# Side-chain replacements in a nanobody against a halobacterial output domain protein

The starting design was a 113-residue nanobody (VHH) directed at a halobacterial output domain-containing protein from Halobacteria. All structures and binding effects described here were predicted by computation, and none was measured.

Target sequence, possibly one domain of the protein: MERELQPSVAVVEAVARAEGTDPMALDPSLYRAIDPDALDRLVESADEELTVEFTFAGYTVRVDGFGDVTLSPSDRTSGSSNQPKRSCNGVR

Starting design: QVQLQESGGGLVQPGGSLRLSCAASGTFIEKLILGWYRQAPGKERELVASIFSGDHPNYAESVEGRFTISRDNVKNTLYLQMNSLKPEDTAMYYCRDFLYDSWGQGTQVTVSS

Predicted structure:
């Protein structure tokens, strides 16, 4: 059995790291946002052009076909995102 | 689809030990993010111990040094070894998987003289 981090676990750990907290302390659980088994199967079987995007724990989560996880805050953290929603001060 | 079942609770004297078990089915426990919670009467449920990728354990301050979380991937079972038990450890103990938010039914631990 290969020791490989499943996409679902990688997502949870990435968000926990961004929050600076224990993964068990996140709320809600991942299943509320996406089926962990379905995510894992999809990414593991994917061709290179797959991208899955969903919201989890206040982040927009992207997982690509290589299993790489990218996070951006939904609209909570300013100054670190190129998202269309900005603070009332639009200076870059 | 993940199912969890706790066992090993009971009545024990202060200073005693118990080992709780949480048998998992529906998937391999090495694929889960697992922890133990407890809820004392009239109190909110609290995280006691957790274990996630790389078998990295974390503990609540109140149990640090007395409790040990572990798992046996062959038996597909999560354990909580509880030593030096105190009356304030009296609670219903629950096993939880974070990914699916699956909970066991709980096993009662009662520490009294």
């Amino acid at each position: 059995m290969e020791r490989e981090l499943q996409p679902s676990v990688a997502v949870v750990e990435a968000v926990a790291r961004a929050e600076g907290t224990d993964p068990m302390a996140l709320d809600p659980s991942l299943y509320r946002a996406i089926d962990p088994d379905a995510l894992d199967r999809l990414v593991e079987s994917a061709d290179e052009e797959l991208t899955v995007e969903f919201t989890f724990a206040g982040y927009t989560v992207r997982v690509d076909g290589f299993g790489d996880v990218t996070l951006s805050p939904s609209d909570r953290t300013s100054g670190s995102s190129n998202q269309p929603k900005r603070s009332c001060n639009g200076v870059r | 689809q993940v199912q969890l079942q706790e066992s090993g609770g009971g009545l024990v004297q202060p200073g005693g030990s118990l080992r709780l078990s949480c048998a998992a089915s529906g998937t391999f426990i090495e694929k889960l993010i697992l922890g133990w919670y407890r809820q004392a009467p009239g109190k909110e449920r609290e995280l006691v111990a957790s274990i996630f990728s790389g078998d990295h354990p974390n503990y609540a301050e109140s149990v640090e040094g007395r409790f040990t979380i572990s798992r046996d991937n062959v038996k597909n079972t999560l354990y909580l070894q509880m030593n030096s038990l105190k009356p304030e450890d009296t609670a219903m103990y629950y096993c939880r998987d974070f990914l699916y938010d699956s909970w066991g039914q709980g096993t009662q631990v009662t520490v009294s003289s």

Residues are numbered sequentially along each chain, without an antibody numbering scheme. In the binder's CDR1, K31 lay against target Q6, and I33 against the helical target residues V9 and V12. In CDR2, S50 and N58 hydrogen-bonded to target D22, S53 bonded to target E13, and F52 rested on target E13 and P23. Framework residues Y37 and L47 joined R96 of CDR3 around target M24. Further along CDR3, F98 through D101 covered a patch that included target V12, L26, S29 through Y31, P36, D37 and F56.

1. The first mutant, R96G, removed a CDR3 arginine that lay against target M24 and hydrogen-bonded to its backbone. With this replacement, the binder was predicted to bind far more loosely than the starting design. No reliable bound arrangement emerged. Glycine has no side chain to supply either contact, which probably accounted for the loss.

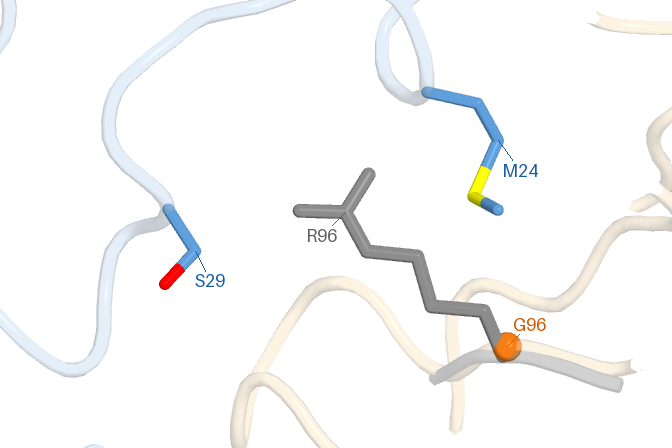
R96G beside target M24 and S29, with the old side chain in gray, the new one in orange and target residues in blue. Only one of the repeated predictions is pictured each time, with dashes for its possible hydrogen bonds; a bond that most other predictions lack is treated as absent in the text.

2. F52W enlarged the CDR2 ring that rested on target E13 and P23. Under this replacement, the modelled interaction was favoured, and the mutant became the best design so far. Tryptophan kept both contacts and reached A16 on the target helix, while binder L47 gained contact with target D22. The broader ring probably covered this surface more fully.

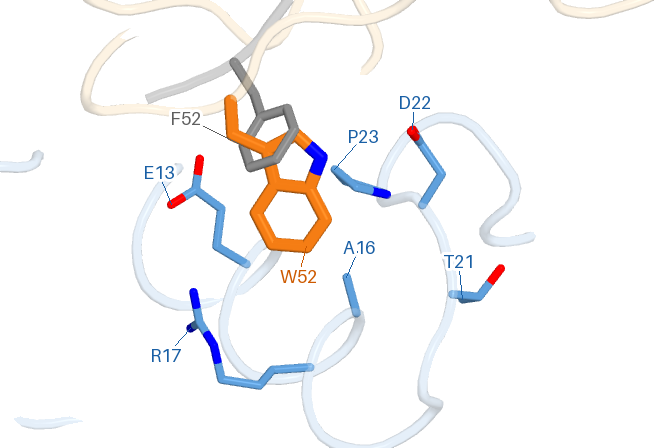
F52W with target E13, A16, R17 and P23.

3. R96I put a branched hydrocarbon in place of the arginine at target M24. When it entered the binder, predicted affinity fell sharply, and the complex could not be modelled with confidence. Since glycine had also failed, arginine's reach and its hydrogen bond to the target backbone seemed to matter. Isoleucine offered neither.

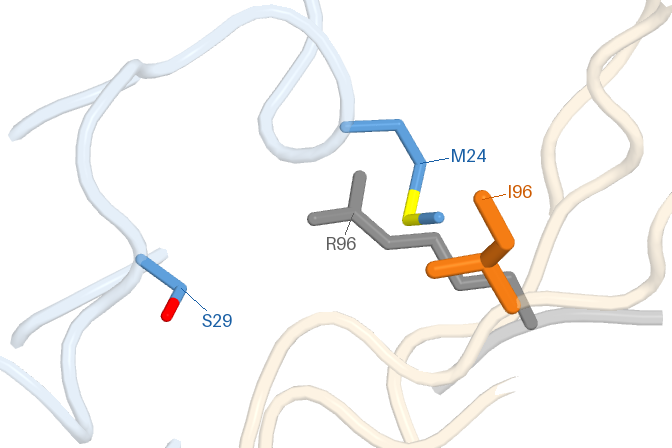
R96I near target M24 and S29.

4. I33V+S53G+N58Q changed a CDR1 residue touching target V9, V12 and P23, along with the CDR2 residues bonded to target E13 and D22. Swapped into the best design so far, the trio boosted predicted binding and was carried forward. V33 kept target V9 and V12 but lost P23, G53 kept only the backbone bond to target E13, and Q58 merely grazed target D22. These sparser contacts did not explain the gain, and no single replacement could be credited.

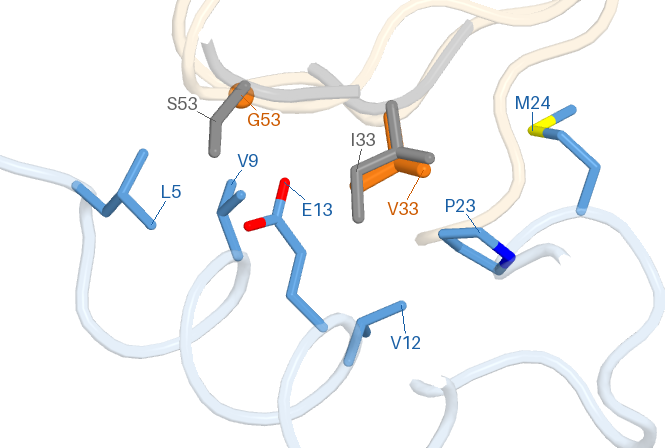
I33V and S53G with target V9, V12, E13 and P23.

5. S50T added a methyl group to the CDR2 serine that hydrogen-bonded to target D22. The binder carrying it fell far short of the best design so far in predicted binding. Threonine preserved the bond and pressed against target D22 and M24, but binder V33 lost target V12 and binder L47 lost target D22. The extra bulk may have nudged neighbouring parts of the interface apart.

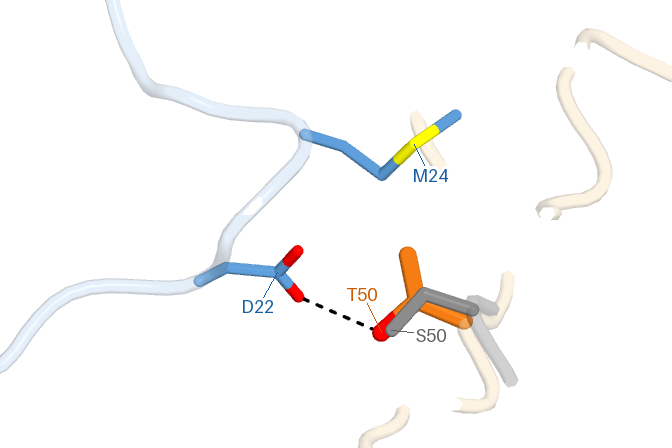
S50T beside target D22 and M24.

6. F98W enlarged a CDR3 residue nestled among target V12, M24, L26, P28, S29 and F56, with its backbone bonded to S29. Predicted affinity showed a steep decline from the best design so far. The model found no dependable placement for the binder, suggesting that the double ring did not fit this largely nonpolar site.

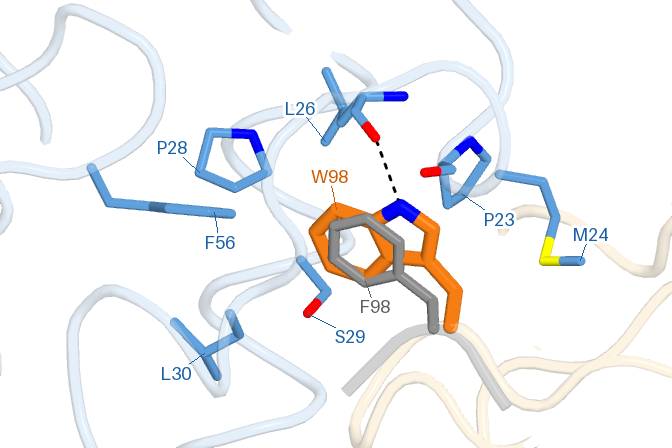
F98W among target M24, L26, P28, S29 and F56.

7. W52F+F98H+L99K restored the smaller ring at target E13 and P23 and changed adjacent CDR3 residues. F98 had sat between target V12, M24 and their neighbours, while L99 had touched target V12, L30 and P36 and paired backbones with Y31. With these replacements, the binder was expected to hold the target much more loosely. Yet F52 kept its contacts, and H98 bonded to the backbone of target L26, although it lost P28 and F56. K99 traded target V12 and L30 for a hydrogen bond to S8 and a salt bridge with D40. The new polar bonds may not have repaid the lost nonpolar contact, but the individual effects could not be separated.

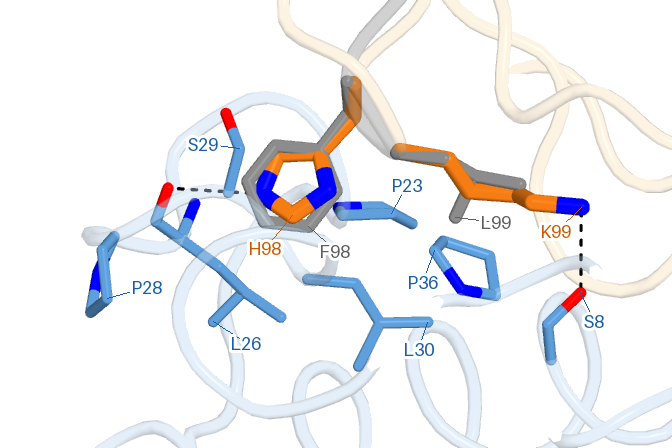
F98H and L99K with target S8, L26, S29, L30 and P36.

8. I29V+D55G+F98N altered CDR1 and CDR2 residues that had no lasting target contact, and replaced the ring lying between target V12, M24 and F56. Under this combination, the computed interaction was essentially unaffected, and the mutant was not kept. N98 hydrogen-bonded to target S29 and to the backbone of P23, M24 and L26, while binder S50 gained contact with target M24. A small amide well matched to the loop backbone may have compensated for the ring, although the other replacements could have contributed.

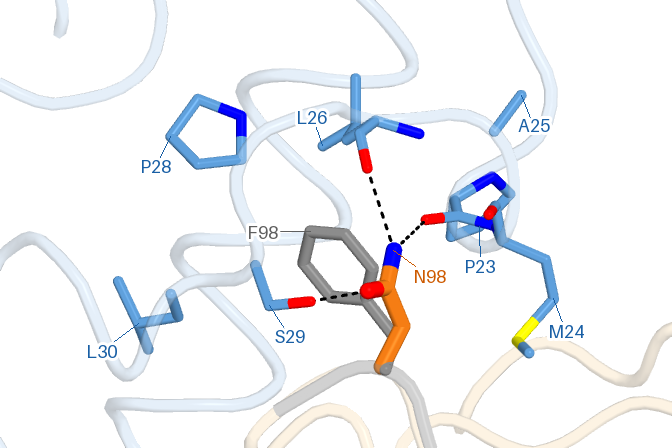
F98N with target P23, M24, L26 and S29.

9. L34F+F98Y+Y100L enlarged a CDR1 residue that only brushed target M24 and added a hydroxyl to the ring beside target V12 and F56. It also removed a CDR3 tyrosine that lay on target Y31 and P36 and bonded to the backbone of D37. When these went into the binder, predicted affinity dropped steeply, and no trustworthy complex emerged. Crowding at binder position 34 or 98 was plausible, as was the loss of the tyrosine's bond.

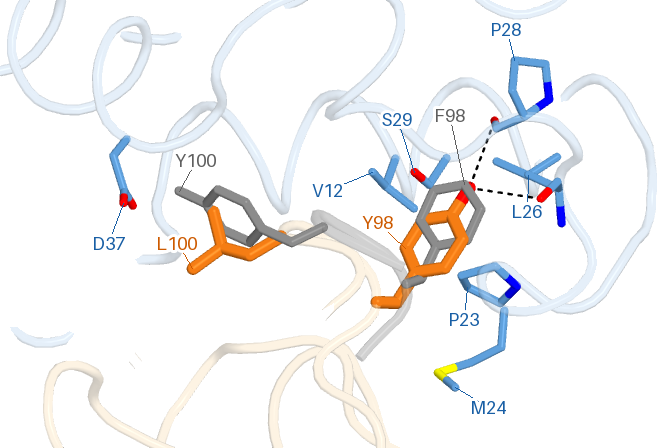
F98Y and Y100L with target V12, M24, S29 and D37.

10. Y100N changed only that tyrosine, the partner of target Y31, P36 and D37. Introduced into the best design so far, it severely impaired predicted binding and left the binder's placement uncertain. Asparagine can form hydrogen bonds, but it was probably too short to cover the target's proline and tyrosine while also reaching the backbone.

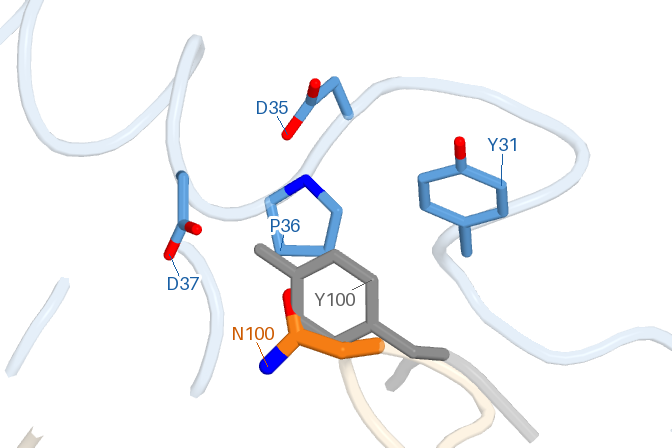
Y100N near target Y31, P36 and D37.

11. G35Q gave a side chain to a CDR1 glycine that scarcely met target M24. This binder greatly underperformed the best design so far in modelled binding, with no convincing bound structure. Glycine may have been useful for the room it left for the target's methionine, so a faint contact did not necessarily mean spare space.

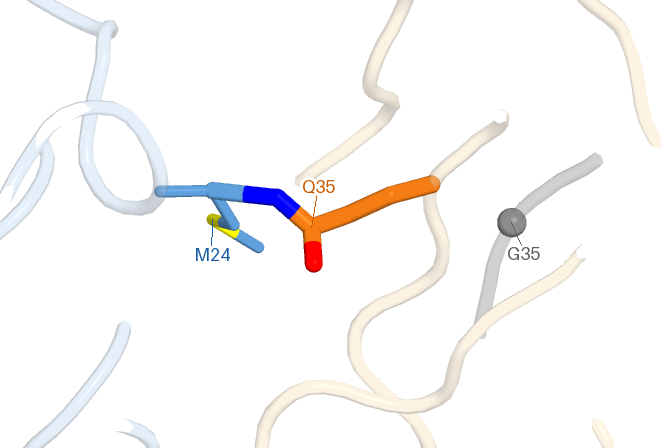
G35Q beside target M24.

12. F98V substituted a short, branched side chain for the ring spanning target V12, M24, L26, P28, S29 and F56. The affinity prediction was a large step down from the best design so far. Valine touched only target M24. It appeared too small to fill the site and lacked the polar group with which asparagine had engaged the loop.

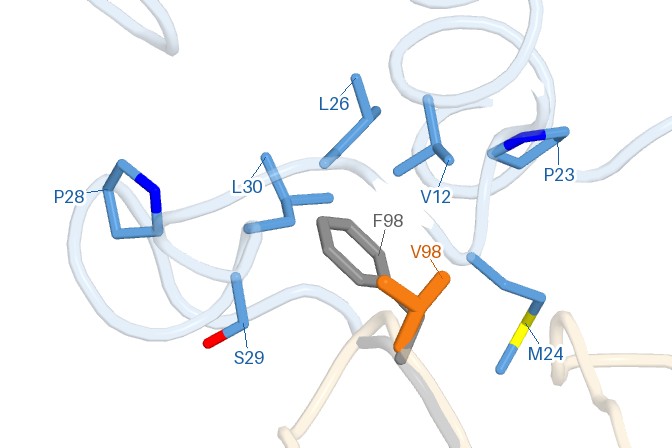
F98V with target V12, M24, L26 and S29.

13. F98L placed a longer aliphatic side chain at the same site between target V12, M24 and F56. Once it was in place, the binder was predicted to bind far more weakly. Leucine reached target V12, P23 and M24 but missed L26, P28, S29 and F56, and binder V33 lost target V12. Hydrophobicity alone seemed insufficient without the flat ring's shape and reach.

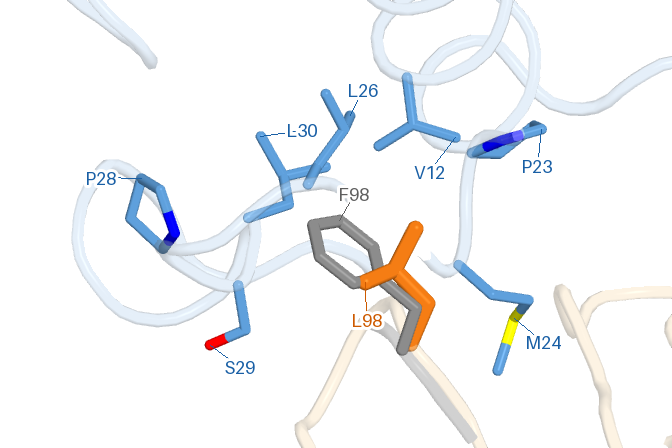
F98L with target V12, P23, M24 and L26.

14. Y100E exchanged the tyrosine on target Y31, P36 and D37 for an acid. Under this replacement, the modelled interaction was strongly disfavoured. Glutamate still touched target P36, but its negative charge lay near target D35 and D37. Repulsion probably compounded the loss of the ring and its hydrogen bond.

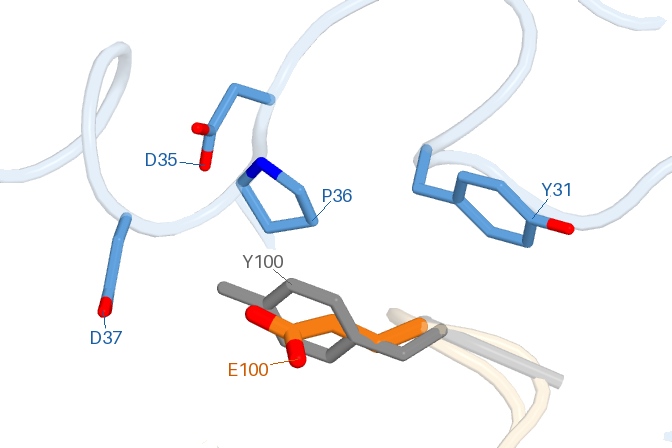
Y100E near target Y31, D35, P36 and D37.

15. G53D added an acidic side chain to the CDR2 glycine whose backbone bonded to target E13. With aspartate in the binder, predicted affinity fell, though less drastically. The backbone bond disappeared, and binder V33 lost target V12. The new carboxylate sat close to that of target E13, making repulsion a likely cause.

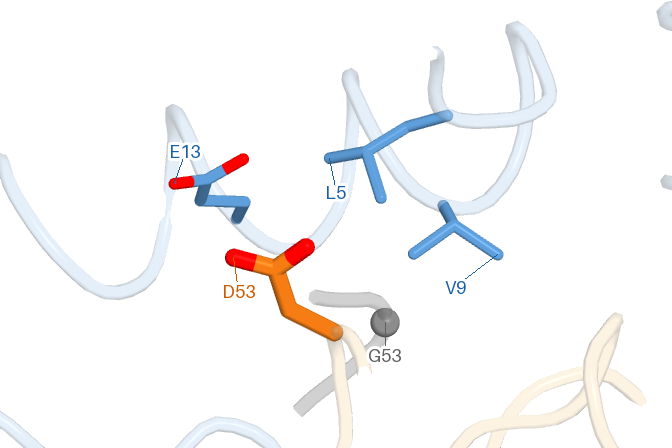
G53D with target L5, V9 and E13.

16. L99Q put a neutral amide where the CDR3 leucine had touched target V12, L30 and P36 and paired backbones with Y31. Swapped into the best design so far, it strengthened predicted binding and was retained. Glutamine kept target Y31 and P36, gave up V12 and L30, and hydrogen-bonded to S8. Binder K31 also gained a salt bridge with target D37. These polar contacts probably outweighed the lost packing. Lysine had reached target S8 too, but it brought a charge and came with other replacements.

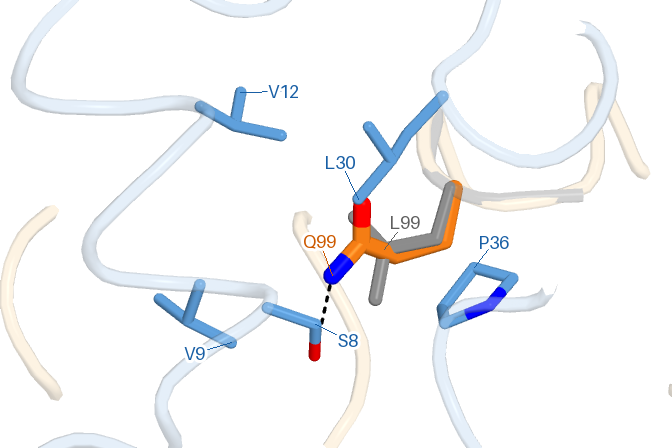
L99Q with target S8, V12, L30 and P36.

17. V33F enlarged the CDR1 valine resting on target V9 and V12. The resulting binder trailed the best design so far by a wide margin in predicted binding. The ring added target E13 and P23, and binder Y100 gained a bond to target D37. However, binder L47 lost target D22, and binder F98 lost target L30 and its backbone bond to S29. The ring may have acted as a wedge against the helix, gaining local contact at the expense of the overall fit.

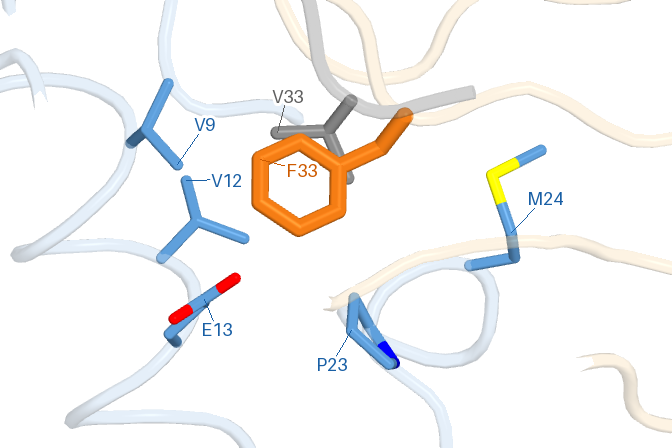
V33F with target V9, V12, E13 and P23.

18. E30V+S50Y+W52K replaced a CDR1 glutamate skimming target Q6 and V9, the serine bonded to target D22, and the tryptophan now lying across target E13, R17 and P23. Computed affinity declined sharply from the best design so far. V30 stayed peripheral, Y50 kept the bond and pressed on target D22, P23 and M24, and K52 hardly reached target E13 despite its opposite charge. Losing the broad ring and crowding position 50 were both plausible causes.

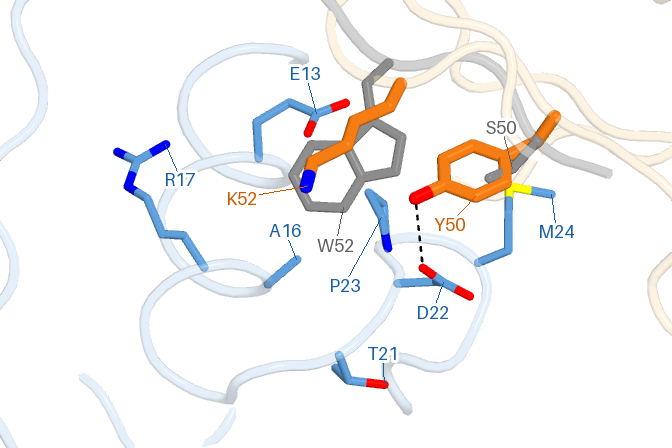
S50Y and W52K with target E13, R17, D22, P23 and M24.

The best design overall was mutant 16, which carried I33V+F52W+S53G+N58Q+L99Q. It was predicted to bind far better than the starting design, and its interface was modelled with confidence.

Final design: QVQLQESGGGLVQPGGSLRLSCAASGTFIEKLVLGWYRQAPGKERELVASIWGGDHPQYAESVEGRFTISRDNVKNTLYLQMNSLKPEDTAMYYCRDFQYDSWGQGTQVTVSS

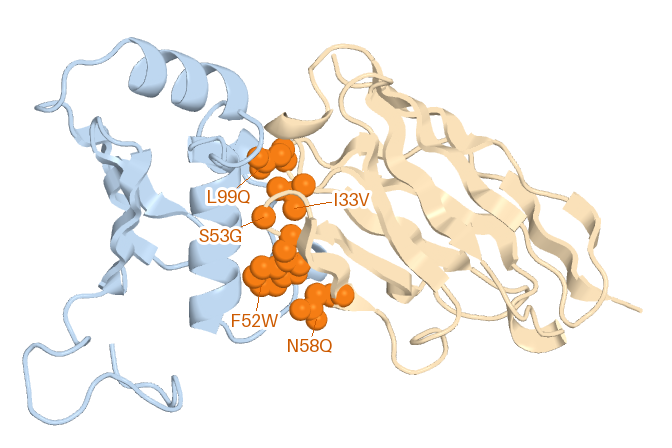
The final complex, with the target in pale blue, the binder in pale orange and side chains that differ from the start as orange spheres.

The predictions favoured a binder that surrounded target M24 and its loop with Y37, L47, R96 and F98. Position 96 did best with arginine reaching the target backbone. Position 98 suited phenylalanine, and asparagine was the only alternative tolerated, in a combined mutant. Beside it, the models preferred glutamine at 99, bonded to target S8, and tyrosine at 100, spanning target Y31, P36 and D37. Against the target helix, they favoured a broad tryptophan at 52 and small residues at 33 and 53, though V33 and G53 earned their place only as a set with Q58.

The same predictions argued against added bulk at binder positions 33, 35 and 50, against tryptophan or aliphatic side chains at 98, and against acids at 53 and 100, which faced the target's own acidic residues. Extra contact at one position tended to help only when the rest of the interface stayed in place.